Researcher: The target is a PhiH1 repressor-like protein from Halobacteria, or possibly one domain of it, and the binder is a nanobody.

Target sequence: MKPVDDQILELMRDEGNLTPRAVDDFGVAVSDYAGDRFSVLRRYGLVERISRGLYRLTDDGRAYLDEELDAAELEPVE

Starting nanobody: QVQLVETGGGLVQPGGSLRLSCTASGFTFSENVMTWYRQAPGKQRELVAVIGASGSYTNYTDSVRGRFTISRDNTKNMVYLQMNSLKPEDTAVYYCNVIGNESWGQGTQVTVSS

In silico complex, binder last:
Amino acid sequence: MKPVDDQILELMRDEGNLTPRAVDDFGVAVSDYAGDRFSVLRRYGLVERISRGLYRLTDDGRAYLDEELDAAELEPVE
Amino acid sequence: QVQLVETGGGLVQPGGSLRLSCTASGFTFSENVMTWYRQAPGKQRELVAVIGASGSYTNYTDSVRGRFTISRDNTKNMVYLQMNSLKPEDTAVYYCNVIGNESWGQGTQVTVSS
Repeated sequence: MKPVDDQILELMRDEGNLTPRAVDDFGVAVSDYAGDRFSVLRRYGLVERISRGLYRLTDDGRAYLDEELDAAELEPVE
Repeated sequence: QVQLVETGGGLVQPGGSLRLSCTASGFTFSENVMTWYRQAPGKQRELVAVIGASGSYTNYTDSVRGRFTISRDNTKNMVYLQMNSLKPEDTAVYYCNVIGNESWGQGTQVTVSS
């Protein structure tokens, strides 16, 4: 997990579904890097892809932000 | 299915103000990030402003920061762009959109000229 991953997840919790482009538009990370981070976050079950390039925060993603899950306890869902 | 209608453009003198409106339908407005873009003749469409679903988070391209304000009214499914201190370089067709959507409305023309 990278510090930017927490920023992306927090933005999703507060502002809804995101694309890599939207992450860039908010100034959190450049689009290509945000896309890479979404792939990692999806692999750990913290976000899910609901259509091409569009991601939603999962229940595990919310639990992670609420400190109910430790990043060291996450397992890839891939 | 997604429909976006931009209004409020016009001809204004440098230093003037305009307020653009965007009426949106065909998606759950209150759950989605909304954006304003603009396109000047012969140029690519560029980001102007972005606003999160709650309206609490916003960002702007550097050239408009401090002059333009994006806002939204989730009860009316509307997004606004208040444009102050307008400059000739702000002349463009302005478009709103929802993230992930690749279709565009007709836009609204803003012309800043003395």

What is the site like?

Modeller: Numbering each chain sequentially, the target's helices present acidic D14, E15 and D25 alongside nonpolar L11, A22 and F26. A loop from G16 to T19 and L54 on a strand complete the main surface. All the structures and outcomes here are computed, plausible but untested by experiment.

Researcher: What does G52K do, in the nanobody's CDR2?

Modeller: Predicted binding is much weaker than for the starting design. The glycine only grazes target E15 and F26, and with lysine the model finds no reliable pose. A positive charge might seem to suit this acidic site, but there is probably no room for the side chain.

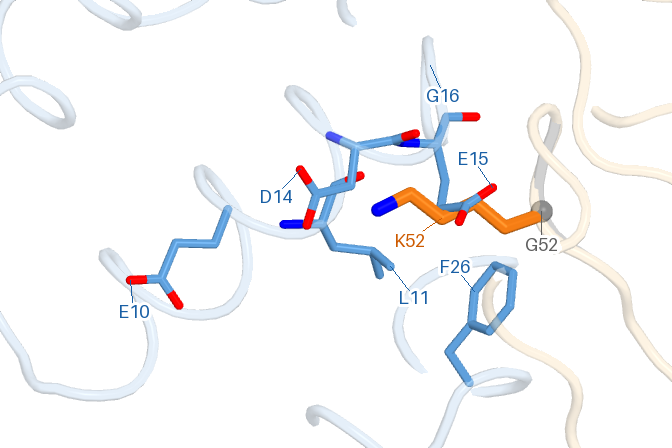
G52K overlaid on the earlier pose near target E15 and F26, with the old residue gray, the new one orange and target residues blue. Each close-up shows one of several predicted models, with close polar atoms joined by dashes; a bond that most other predictions lack is treated as absent in the text.

Researcher: And I99V, in CDR3?

Modeller: It is predicted to boost binding greatly, and becomes the running best. Isoleucine rests against target L18, A22 and L54. Valine, one carbon smaller, keeps L18 and A22 and trades L54 for T19. The shorter branched side chain may settle more comfortably against that loop.

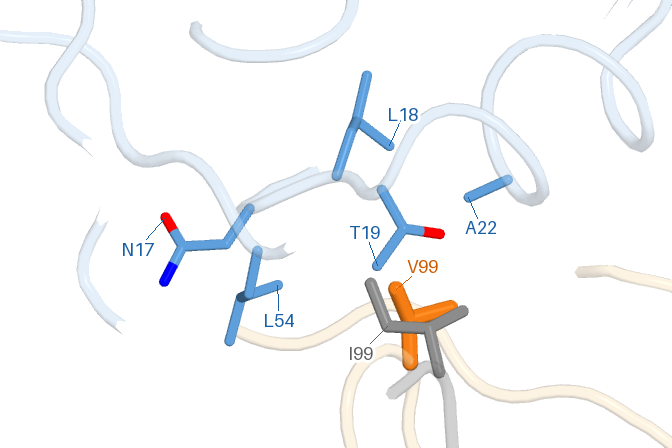
I99V with target L18, T19, A22 and L54.

Researcher: What about N32Y, in CDR1?

Modeller: Predicted affinity is lower than for the running best. Asparagine brushes target E15, while tyrosine only skims target N17, I50 and L54. Binder Y57 gains a backbone hydrogen bond to E15, but binder V99 loses target A22. The ring seems to disturb existing packing without finding a seat of its own.

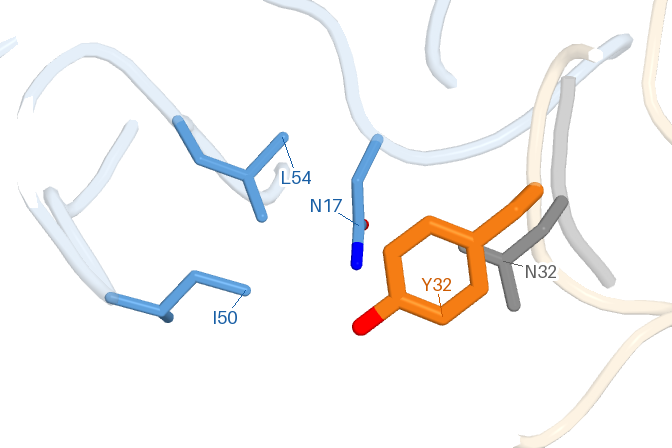
N32Y with target N17, I50 and L54.

Researcher: How does S56G fare, in CDR2?

Modeller: Predicted binding is essentially unchanged, so serine stays. It has only marginal contact with target E15. With glycine, the backbones of binder residues 56 and 57 both hydrogen-bond to E15, so extra bonds need not bring a net gain.

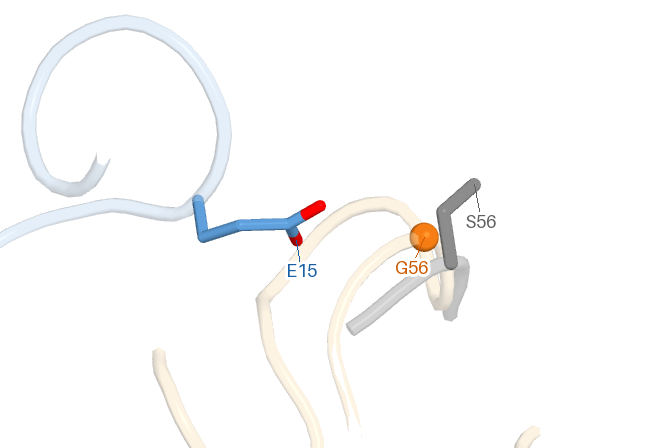
S56G with target E15.

Researcher: And the same swap nearby, S54G?

Modeller: That variant comes out far behind in the prediction. Binder S54 bonds to target E15 through both backbone and hydroxyl, and with glycine no convincing complex forms. Losing the hydroxyl and loosening the loop could both contribute.

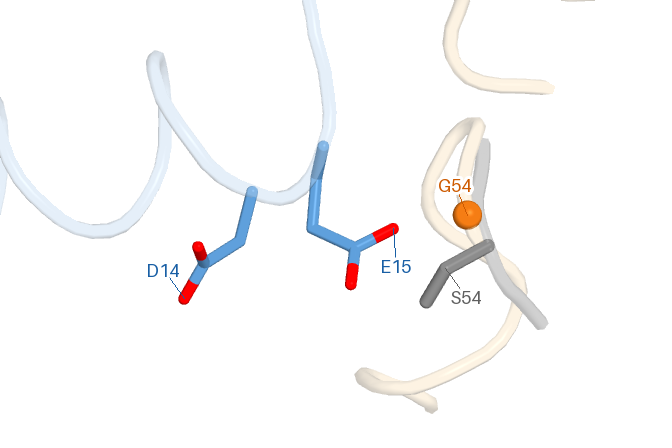
S54G with target D14 and E15.

Researcher: What happens with V33Y, in CDR1?

Modeller: Predicted affinity is far lower. Valine lies against target F26, and the tyrosine variant has no dependable placement. Aromatic rings can pair well, but this space is probably too tight for another one.

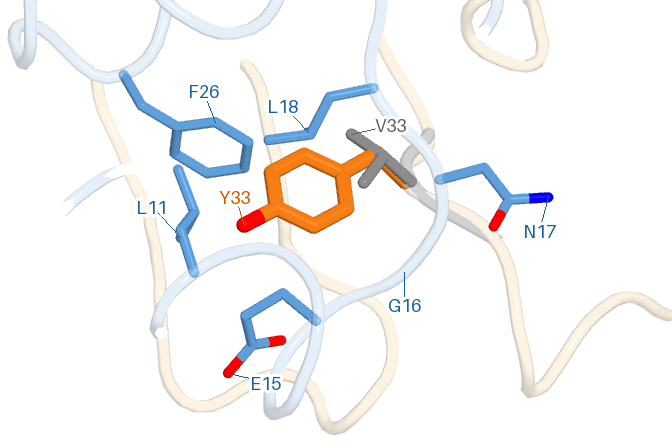
V33Y overlaid on the earlier pose near target E15, L18 and F26.

Researcher: What does A53V do, in CDR2?

Modeller: It is predicted to diminish binding. Like alanine, valine packs against target E15 and hydrogen-bonds through its backbone to that residue's backbone and side chain. The contacts are the same, so they don't explain the loss.

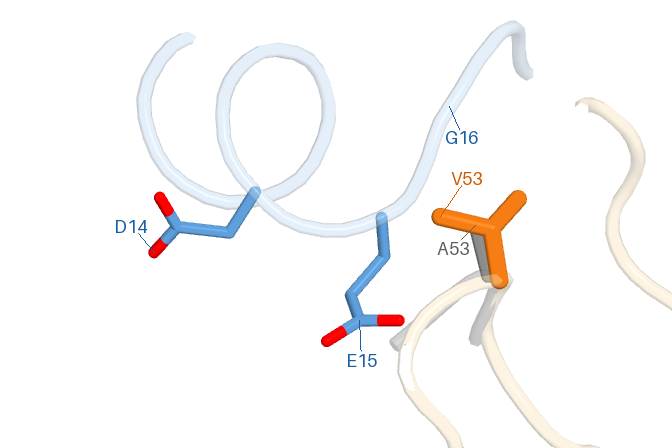
A53V with target D14, E15 and G16.

Researcher: And S54A, next to it?

Modeller: Predicted binding is weaker. Alanine keeps the backbone bond to target E15 but lacks serine's hydroxyl bond. Binder S56 gains a backbone bond to E15, and binder Y57 now touches and hydrogen-bonds to target D14, apparently without compensating. This suggests the hydroxyl matters, while the milder loss than with glycine hints that loop stiffness does too.

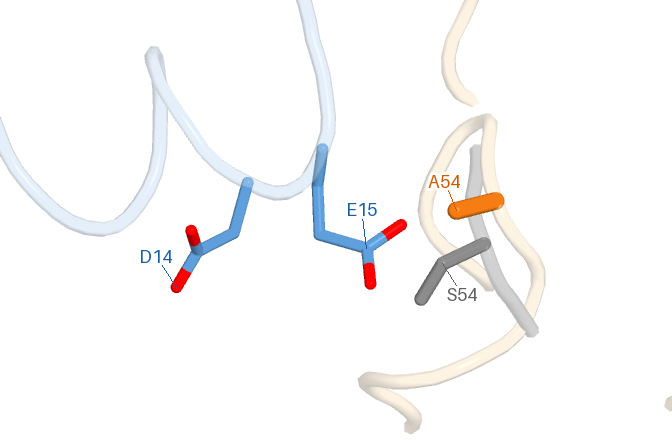
S54A with target D14 and E15.

Researcher: How about A53D?

Modeller: Predicted affinity is much lower. Alanine's packing and backbone bonds with target E15 give way to an uncertain pose. Aspartate adds bulk and puts a negative charge beside target D14 and E15, so repulsion may explain why it fares worse than valine.

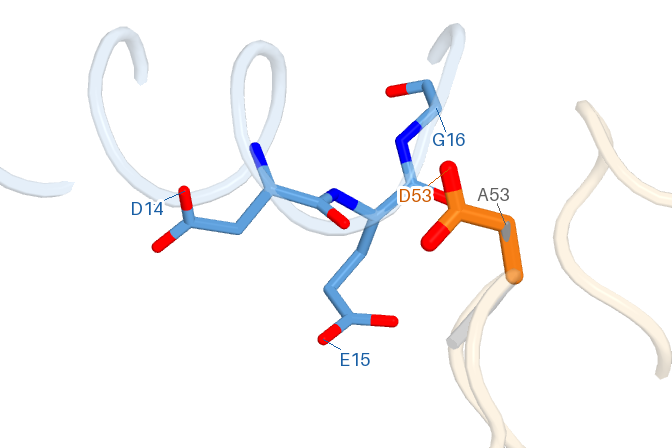
A53D overlaid on the earlier pose near target D14, E15 and G16.

Researcher: What does Y57T do, further along CDR2?

Modeller: It comes out ahead in the prediction, and joins I99V in the running best. Tyrosine leans on target L11, E15 and F26. Threonine keeps all three and adds backbone and side-chain hydrogen bonds to E15. Its short reach probably puts a hydroxyl near the carboxylate while leaving a methyl for packing.

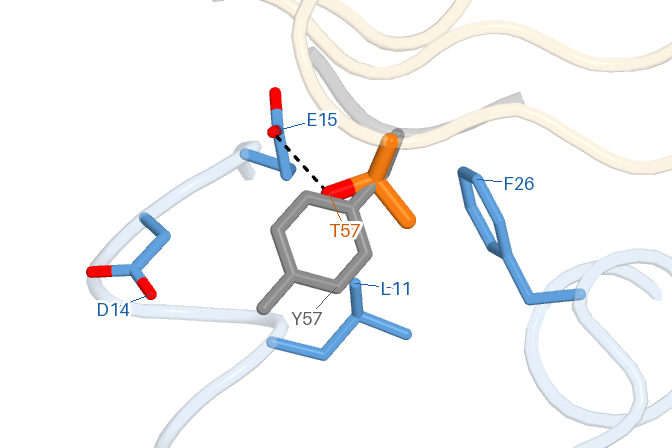
Y57T with target L11, E15 and F26.

Researcher: With that in place, what about V99I?

Modeller: Predicted binding is weaker, so valine stays. Isoleucine retains valine's contacts with target L18, T19 and A22, and adds target L54. Touching more residues does not help here. Both comparisons favor valine, perhaps because the extra carbon crowds the fit.

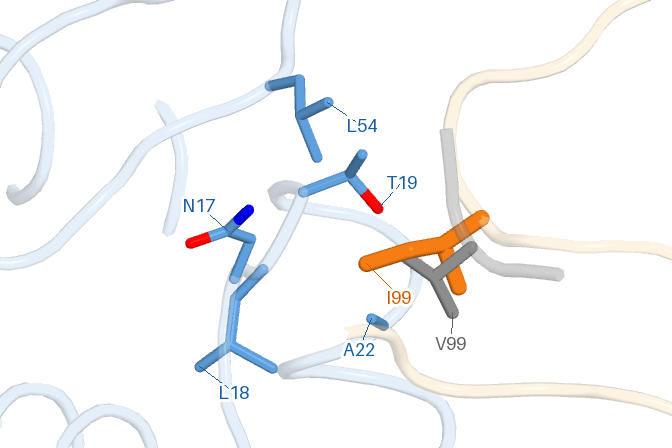
V99I with target L18, T19, A22 and L54.

Researcher: And G52Y, in CDR2?

Modeller: The variant falls far behind in the prediction. Where glycine sits lightly beside target E15 and F26, tyrosine leaves the model unable to settle on a pose. Lysine does the same with very different chemistry, which points to limited space or a backbone shape that needs glycine.

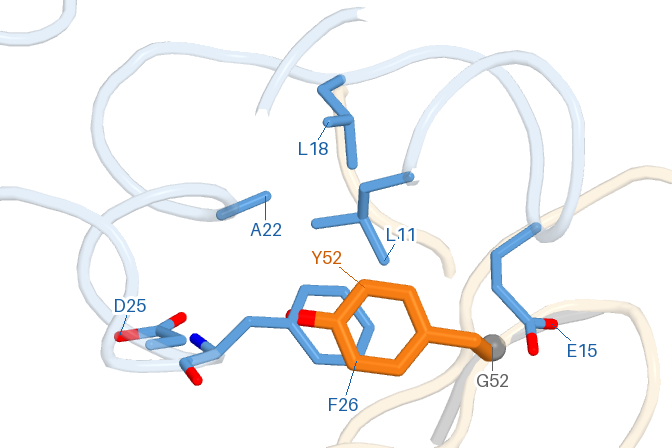
G52Y overlaid on the earlier pose near target E15, L18 and F26.

Researcher: How does S54H fare?

Modeller: It is predicted to diminish binding sharply. Histidine keeps the backbone bond to target E15, but its side chain bonds to the backbone of target D14 instead of to E15. Binder G55 and S56 gain backbone bonds to E15, and binder E31 gains one to target N17, while binder V99 loses target L18 and T19. The ring may shift the interface. Like glycine and alanine, it lacks serine's side-chain bond to E15.

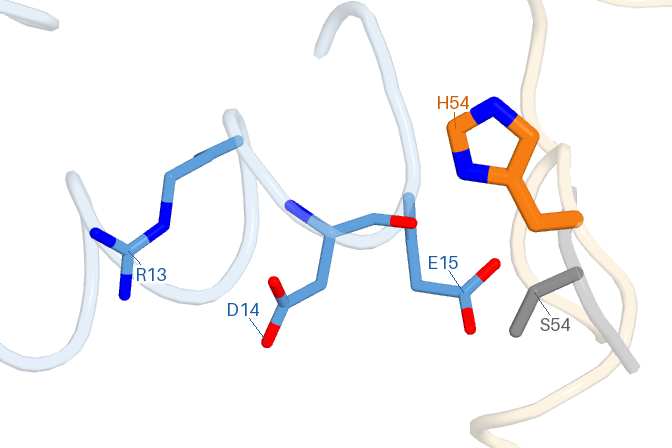
S54H with target R13, D14 and E15.

Researcher: What about N59D, at the end of CDR2?

Modeller: Predicted affinity is far lower. Asparagine hydrogen-bonds to the backbone of target D25 and packs against F26, whereas aspartate only brushes D25, F26 and G27. The shapes are similar, but aspartate cannot donate a hydrogen bond to a backbone carbonyl, and D25 probably repels its charge.

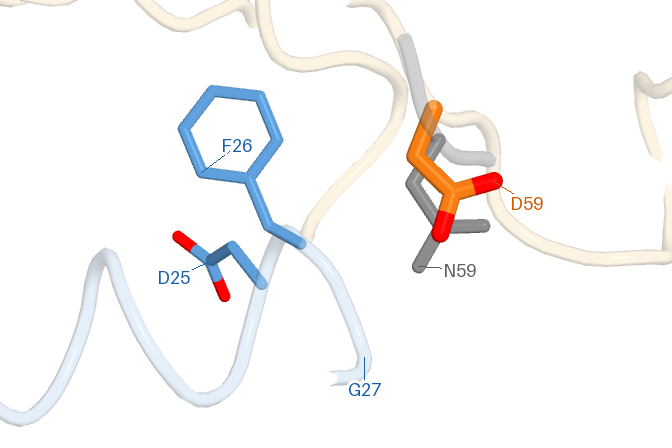
N59D with target D25, F26 and G27.

Researcher: And V33P, in CDR1?

Modeller: Predicted binding is stronger, and the mutation is carried into the running best. Proline sits against target F26 as valine does. Binder E31 gains a backbone-to-backbone bond with target N17, and binder N32 also bonds to N17. Meanwhile binder T57 loses target L11, and binder V99 loses target L18 and T19. Unlike tyrosine, proline stays compact, and it may hold CDR1 in a shape that meets N17.

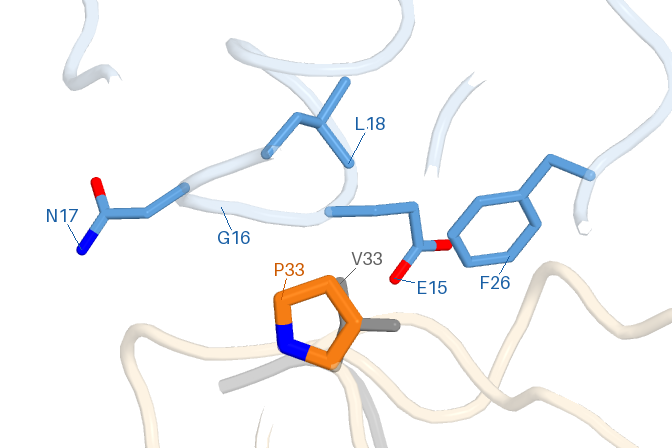
V33P with target N17, L18 and F26.

Researcher: What does V50M do, at the start of CDR2?

Modeller: It comes out behind in the prediction, so valine stays. Both side chains pack against target D25 and F26, and methionine also reaches A22. That added contact doesn't account for a loss, though a longer, more flexible side chain may cost more to hold in place.

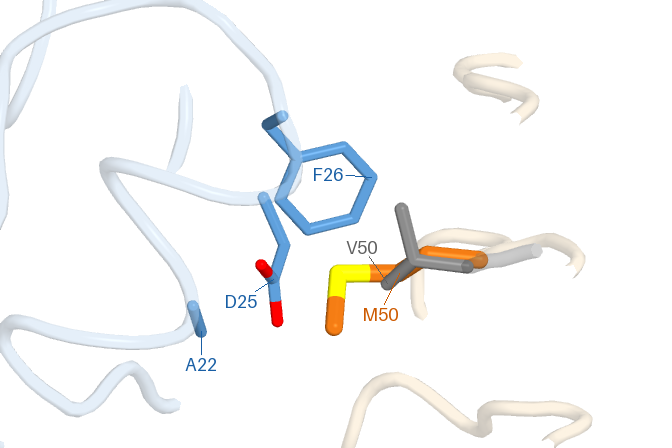
V50M with target A22, D25 and F26.

Researcher: Which design is best overall?

Modeller: The one combining I99V, Y57T and V33P. Its predicted binding is much stronger than the starting nanobody's, and its interface is modelled with confidence.

Final nanobody: QVQLVETGGGLVQPGGSLRLSCTASGFTFSENPMTWYRQAPGKQRELVAVIGASGSTTNYTDSVRGRFTISRDNTKNMVYLQMNSLKPEDTAVYYCNVVGNESWGQGTQVTVSS

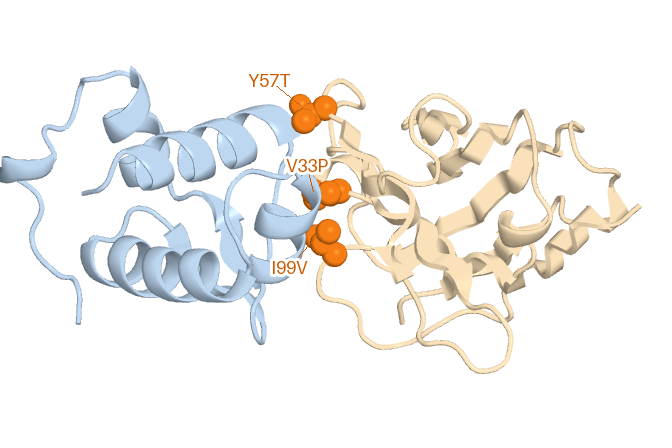
The final complex, with the target pale blue, the binder pale orange and the changed side chains as orange spheres.

Researcher: What does this target want from a binder?

Modeller: The predictions favor compact side chains around target E15 and F26. E15 takes hydrogen bonds from the backbone of binder A53 and from both backbone and hydroxyl of binder S54 and T57, with glycine retained at binder position 52. F26 is covered by binder P33, V50, T57 and N59.

At target D25, the predictions favor a neutral hydrogen-bond donor, binder N59, with packing from V50 and framework L47. Binder E31 and N32 bond to target N17, and valine is preferred to isoleucine at binder position 99, against target A22.

They disfavor bulky replacements at binder positions 32, 33, 52 and 54, even modest enlargement at 50, 53 and 99, removal of the S54 hydroxyl, and negative charge at 53 or 59, beside the target's acidic residues.